# A nanobody against an Amycolatopsis DUF6917 protein

The starting design is a 118-residue nanobody that sits against strands and loops of a DUF6917 domain-containing protein from Amycolatopsis. Nothing here is measured: every structure and every effect on binding is a model's prediction.

Target sequence: MREDGPKREITGTVVKVLVHHRDDRGMSLEPFASRCVRVGEVHELVTTNHQDTAPGARIDRVAFLGFAEIDRAGVIDRGDEVWLGDELVGTVLGFDGCHFPNHYNILIHTARPVSGEEIGLKPEGEVRFRGRW

Starting nanobody: EVQLVESGGGLVQPGGSLRLSCAASGYTKRPVKMGWYRQAPGKGREFVAAITRLEFTDYADSVKGRFTISRDNSKNTVYLQMNSLRAEDTAVYYCAASYKSEPDDIYWGQGTQVTVSS

Numbering runs sequentially along each chain and follows no antibody scheme. The binder's CDR1 and CDR2 cover the target from E81 to T91, with salt bridges from binder K33 to target E81 and from binder R53 to target E87. CDR3 meets target W83, D86, R128 and R130, while framework residues Y37 and F47 lie against target W133 and R132, respectively. Each variant is built on the working design, the best so far, and compared with it.

## The CDR2 patch and the CDR3 loop

The first variant changes F to M at position 56 and S to G at position 98. Binder F56 rests on target G90, T91, H109 and T110, while S98 only grazes target W133. Predicted binding strength seems far lower than for the working design. M56 reaches the same residues, G98 still grazes W133, and binder K33 adds packing on target E81, so the contacts do not explain the drop.

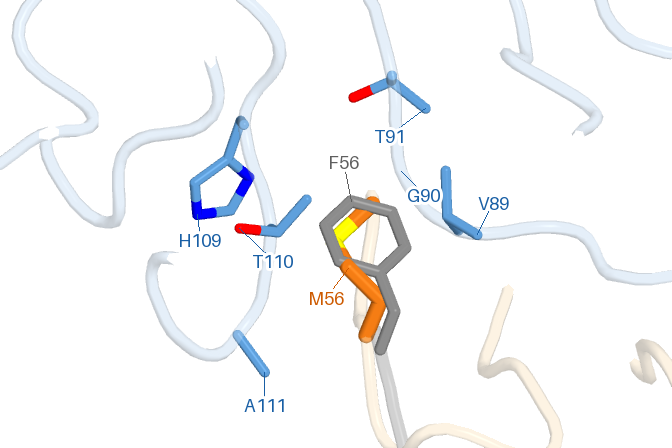
F to M at position 56 near target G90, T91, H109 and T110, with the old side chain gray, the new one orange and target residues blue. These views use one predicted model apiece and draw its polar contacts as dashes; the description keeps to bonds found in a majority of the models.

Next come S to N at position 98, at the edge of target W133, and S to E at position 101. Binder S101 packs on target W83 and D86 and hydrogen-bonds to D86 and R128, while its backbone bonds to R128 and R130. In the presence of these edits, modelled binding appears diminished. N98 packs on W133, but E101 has no lasting contact. A long acidic side chain may fit poorly beside D86.

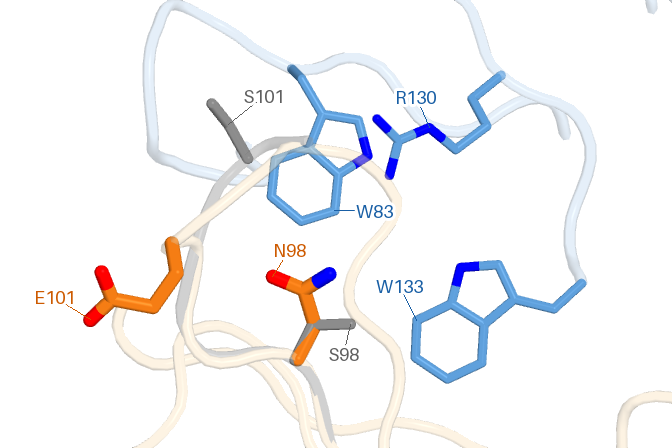
S to E at position 101 and S to N at position 98 near target W83, R130 and W133, with the old binder laid onto the new pose.

## The salt bridges and their neighbours

One variant combines K to L at position 33, D to R at position 58 and S to P at position 101. Besides pairing with target E81, binder K33 packs on target L88 and W133. Binder D58 pairs with target R132, and S101 holds its hydrogen-bond network. The edits appear to impair predicted binding severely, and no reliable pose emerges. Removing both salt-bridge partners, and putting a positive charge where R132 lies, is a plausible cause.

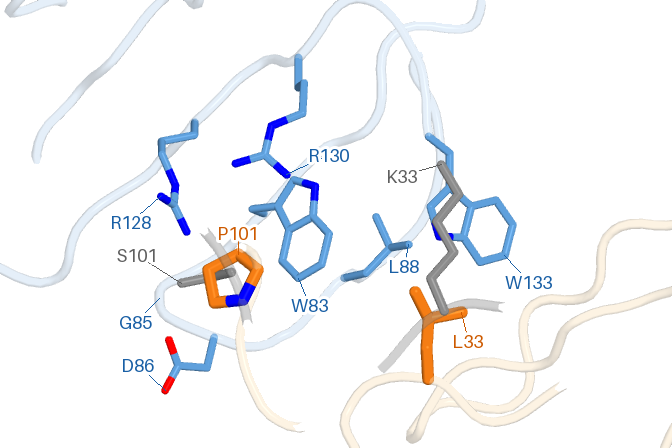
S to P at position 101 and K to L at position 33, with target W83, D86, L88, R128, R130 and W133.

S to P at position 101 returns with K to H at position 33 and T to R at position 52, where the binder's threonine touches target L88. Owing to these edits, the complex is predicted to weaken greatly, and its arrangement is uncertain. Histidine is shorter than lysine and mostly neutral, so it may fail to pair with target E81, while arginine may crowd L88.

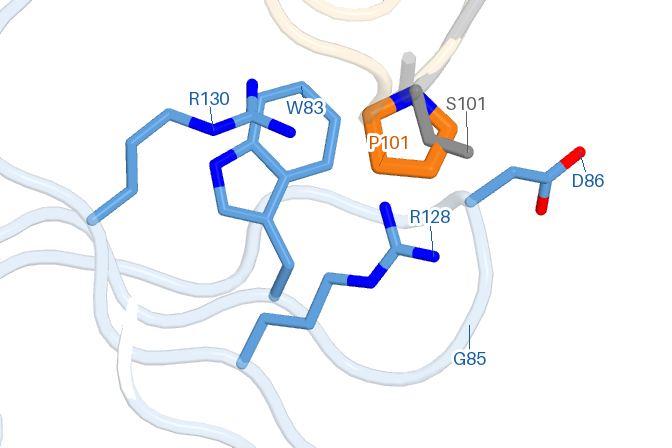
S to P at position 101, with target W83, G85, D86, R128 and R130.

The following edits are L to H at position 54, which lies on target E87 and V89, and S to I at position 98, which brushes target W133. Against the target, this form is predicted to perform far worse than the working design. H54 hydrogen-bonds to E87 but no longer packs on V89. I98 packs on W133, and binder S101 loses its backbone bond to target R128. An exposed hydrogen bond may be poor compensation for leucine's nonpolar contact.

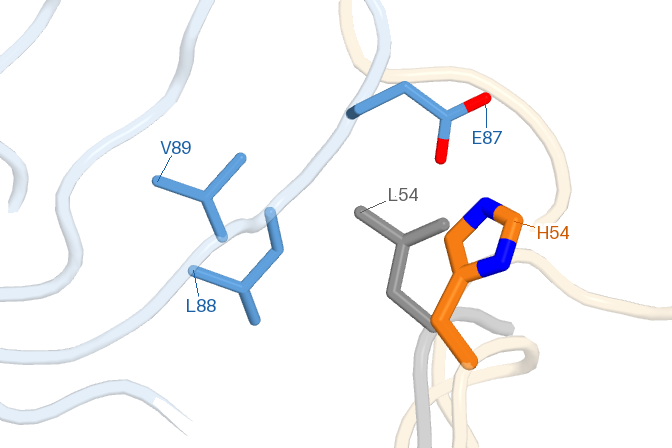
L to H at position 54, with target E87, L88 and V89.

Another variant has K to Y at position 33, R to K at position 53 and D to E at position 58. The old residues form salt bridges with target E81, E87 and R132, respectively. The prediction for this set is strongly affinity-reducing, with no dependable pose. The edits at 53 and 58 preserve charge, so suspicion falls on losing K33, although altered reach could also matter.

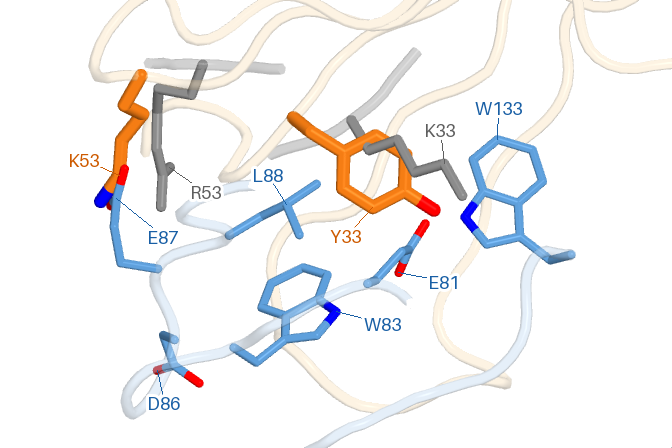
K to Y at position 33 and R to K at position 53, with target E81, W83, E87, L88 and W133.

## Around target W83, R130 and R132

Y to N at position 59 is joined by S to G at position 101 and P to F at position 103. Binder Y59 skims target R132, S101 bonds to target D86, R128 and R130, and P103 packs on R130. Computed binding strength seems lower than for the working design. N59 still skims R132, and binder W108 gains contact with target W133. G101 keeps the backbone bonds to R128 and R130 but loses W83 and D86, and F103 scarcely reaches R130. Thinner packing along CDR3 may contribute.

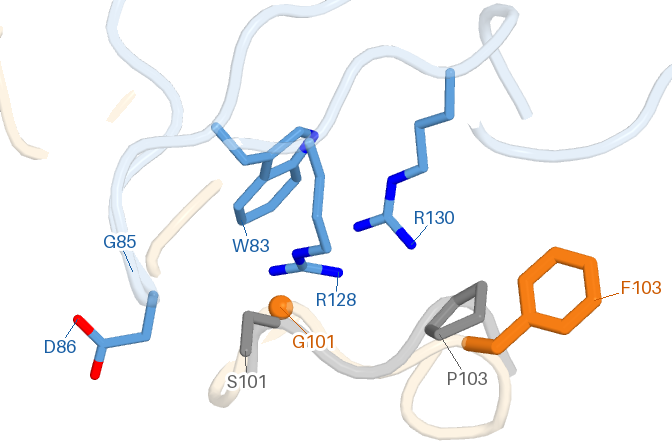
S to G at position 101 and P to F at position 103, with target W83, D86, R128 and R130.

Next, T to A at position 52, beside target L88, accompanies S to P at position 101, the serine bonded to target D86, R128 and R130. With these edits present, predicted binding appears enhanced, and this becomes the working design. A52 still touches L88, and binder F56 extends to target V89. P101 packs on target W83, D86 and R128 and keeps the backbone bond to R130. Its ring may make up for lost hydrogen bonds through packing and rigidity, though neither edit is isolated. Proline alone therefore seems unlikely to explain the earlier losses.

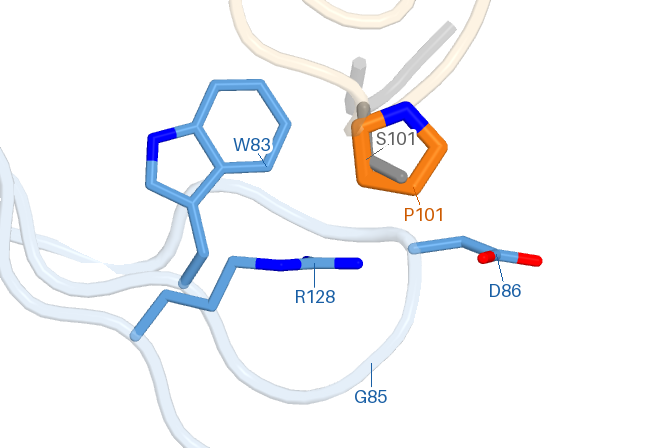
S to P at position 101, with target W83, G85, D86 and R128.

On this background come Y to L at position 59, A to T at position 96 and P to L at position 103. Binder Y59 now makes a backbone hydrogen bond to target R132, A96 has no persistent contact, and P103 rests on target R130. The edits appear to have little effect on predicted binding and are not kept. L59 only grazes R132, T96 stays clear of the target, and L103 packs on R130. These positions seem to allow some latitude.

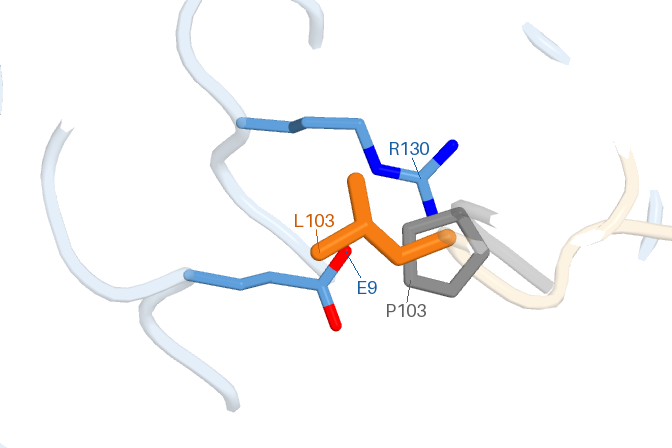
P to L at position 103, with target E9 and R130.

## The acidic residues E81 and E87

K to D at position 33 is paired with L to N at position 54. Binder K33 bridges to target E81 and packs on W83 and L88, while L54 lies on target E87. With both edits, the modelled complex weakens sharply and has no trustworthy pose. Aspartate would be expected to repel E81, and asparagine offers little nonpolar surface.

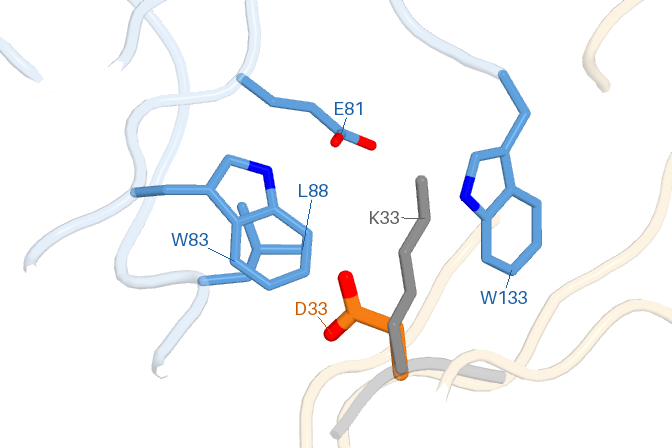
K to D at position 33 near target E81, W83, L88 and W133, with the variant laid onto the earlier design's pose.

The next variant carries G to D at position 35, Y to R at position 59 and P to T at position 101. Binder G35 has no regular contact, Y59 bonds through its backbone to target R132, and P101 packs on target W83, D86 and R128. This form is predicted to perform worse than the working design. D35 sits close to the like-charged target E81, and R59 loses R132. T101 gives up R128, keeps its other contacts and bonds to the backbone of target G85. Repulsion at E81 may be part of the cost.

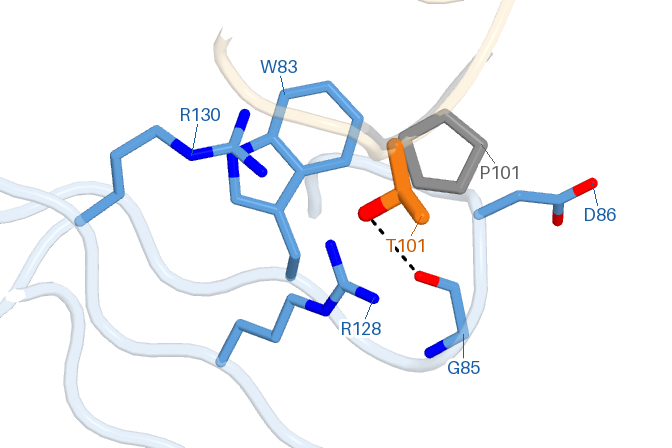
P to T at position 101, with target W83, G85, D86, R128 and R130.

G to R at position 35 follows, with L to Y at position 54 and I to V at position 106. The binder's glycine makes no steady contact, its leucine touches target E87, and its isoleucine touches target W133. The edits are predicted to reduce affinity greatly, leaving the pose unresolved. Opposite charges at 35 have now both accompanied losses, so space there may be limited, though the other edits could be responsible.

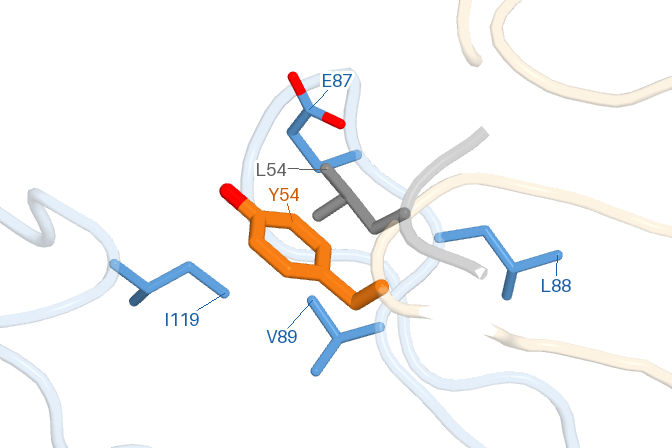
L to Y at position 54, with target E87, L88, V89 and I119.

## The surface from L88 to T110 and the CDR3 tip

A further variant changes F to L at position 56, D to Y at position 58 and P to G at position 101. Binder F56 covers target V89, G90, T91, H109 and T110. D58 pairs with target R132 but also lies near the acidic E81, and P101 packs on target W83, D86 and R128. Predicted binding strength seems higher than for the working design, and all three edits are carried forward.

L56 keeps G90, H109 and T110. Y58 hydrogen-bonds to E81 and packs on E81, L88, T91 and R132, while the backbone of G101 bonds to D86, R128 and R130. Binder V32 gains packing on target L88, K33 gains it on E81, and Y37 bonds to the R132 backbone. Tyrosine plausibly helps by replacing a repulsion with a hydrogen bond and a broad contact surface, but credit belongs to the set.

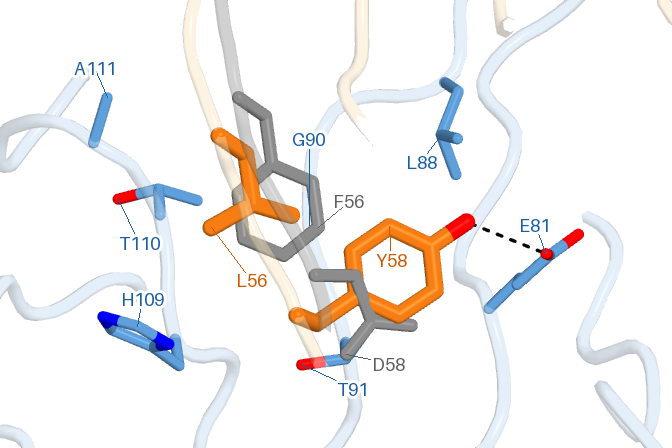
F to L at position 56 and D to Y at position 58, with target E81, L88, G90, T91, H109 and T110.

Next are V to F at position 32, L to V at position 56 and Y to G at position 58. Binder V32 packs on target W83, E87 and L88, L56 on G90, H109 and T110, and Y58 spans E81, L88, T91 and R132. In their presence, computed binding appears greatly diminished, with no settled pose. Losing the tyrosine probably leaves a gap, and phenylalanine may be too large at 32.

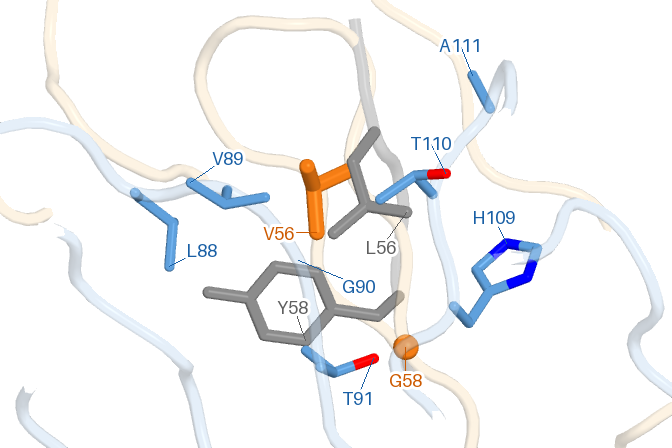
L to V at position 56 and Y to G at position 58, with target L88, G90, T91, H109 and T110.

V to A at position 32 and L to F at position 56 alter those same contacts, alongside G to A at position 101, whose backbone bonds to target D86, R128 and R130. The edits appear to leave predicted binding about level, so the working design stays. A32 retains only target W83, and F56 adds T91. A101 trades the R128 bond for packing on W83 and R128, and binder K100 now touches D86. Small gains and losses may cancel.

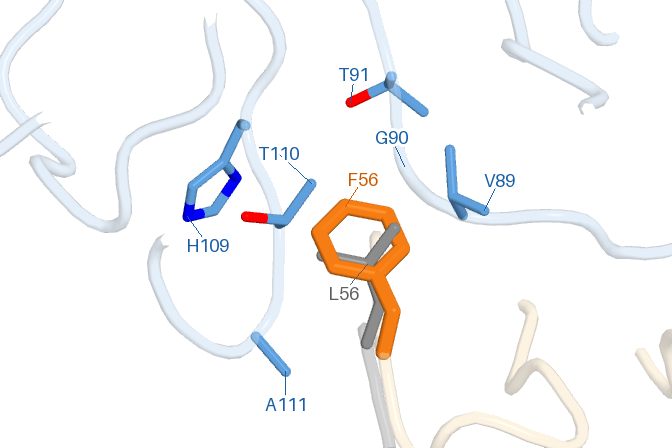
L to F at position 56, with target G90, T91, H109 and T110.

Y to V at position 59 comes with K to Y at position 100. Binder Y59 makes its backbone bond to target R132, and K100 lightly brushes target W83 and D86. Owing to this pair, the complex is predicted to weaken greatly, and no pose is secure. These modest contacts do not explain so large a loss, though removing a positive charge near D86 might contribute.

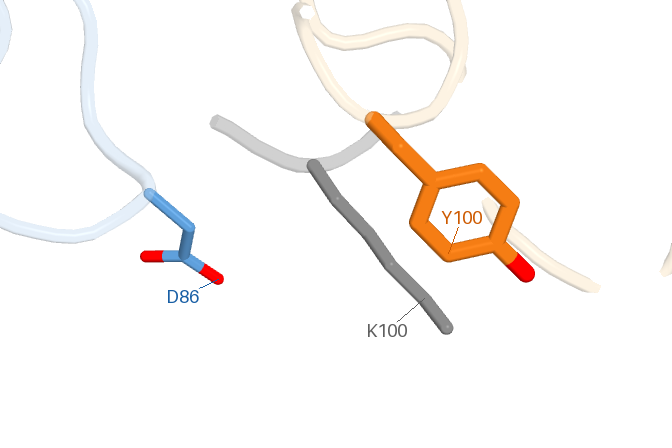
K to Y at position 100, with target D86.

## What the target wants from a binder

The best design has T to A at position 52, F to L at position 56, D to Y at position 58 and S to G at position 101. It is predicted to bind far better than the start, with a confidently modelled interface.

Final nanobody: EVQLVESGGGLVQPGGSLRLSCAASGYTKRPVKMGWYRQAPGKGREFVAAIARLELTYYADSVKGRFTISRDNSKNTVYLQMNSLRAEDTAVYYCAASYKGEPDDIYWGQGTQVTVSS

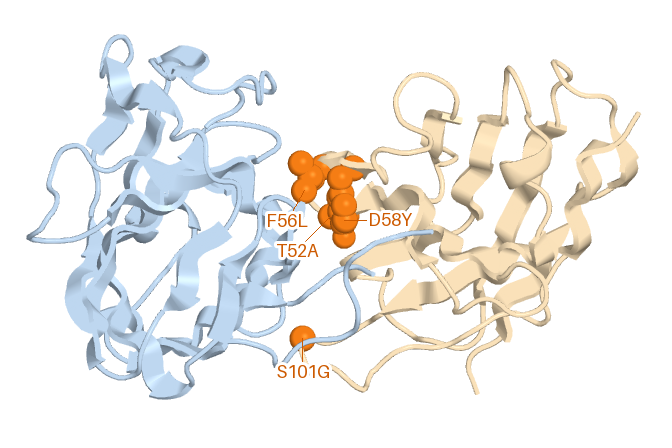
The whole final complex, with the target pale blue, the binder pale orange and side chains that differ from the start as orange spheres.

The predictions favor positive charges at binder positions 33 and 53, facing target E81 and E87, and a tyrosine at 58 that links E81, L88, T91 and R132. Around these they favor nonpolar packing: a small residue at 32, alanine at 52, leucine at 54, and leucine or phenylalanine at 56. Position 101 suits a compact residue such as glycine, alanine or proline that leaves the backbone within bonding reach of target R130. Beside it, binder E102 pairs with target R128, while framework Y37 and F47 hold target R132 and W133.

The predictions disfavor replacing binder K33 or L54, adding charged side chains at 35, placing glutamate at 101, and stripping the ring from 58. Since every variant combines edits, these preferences are inferred from patterns, and no single substitution is tested alone.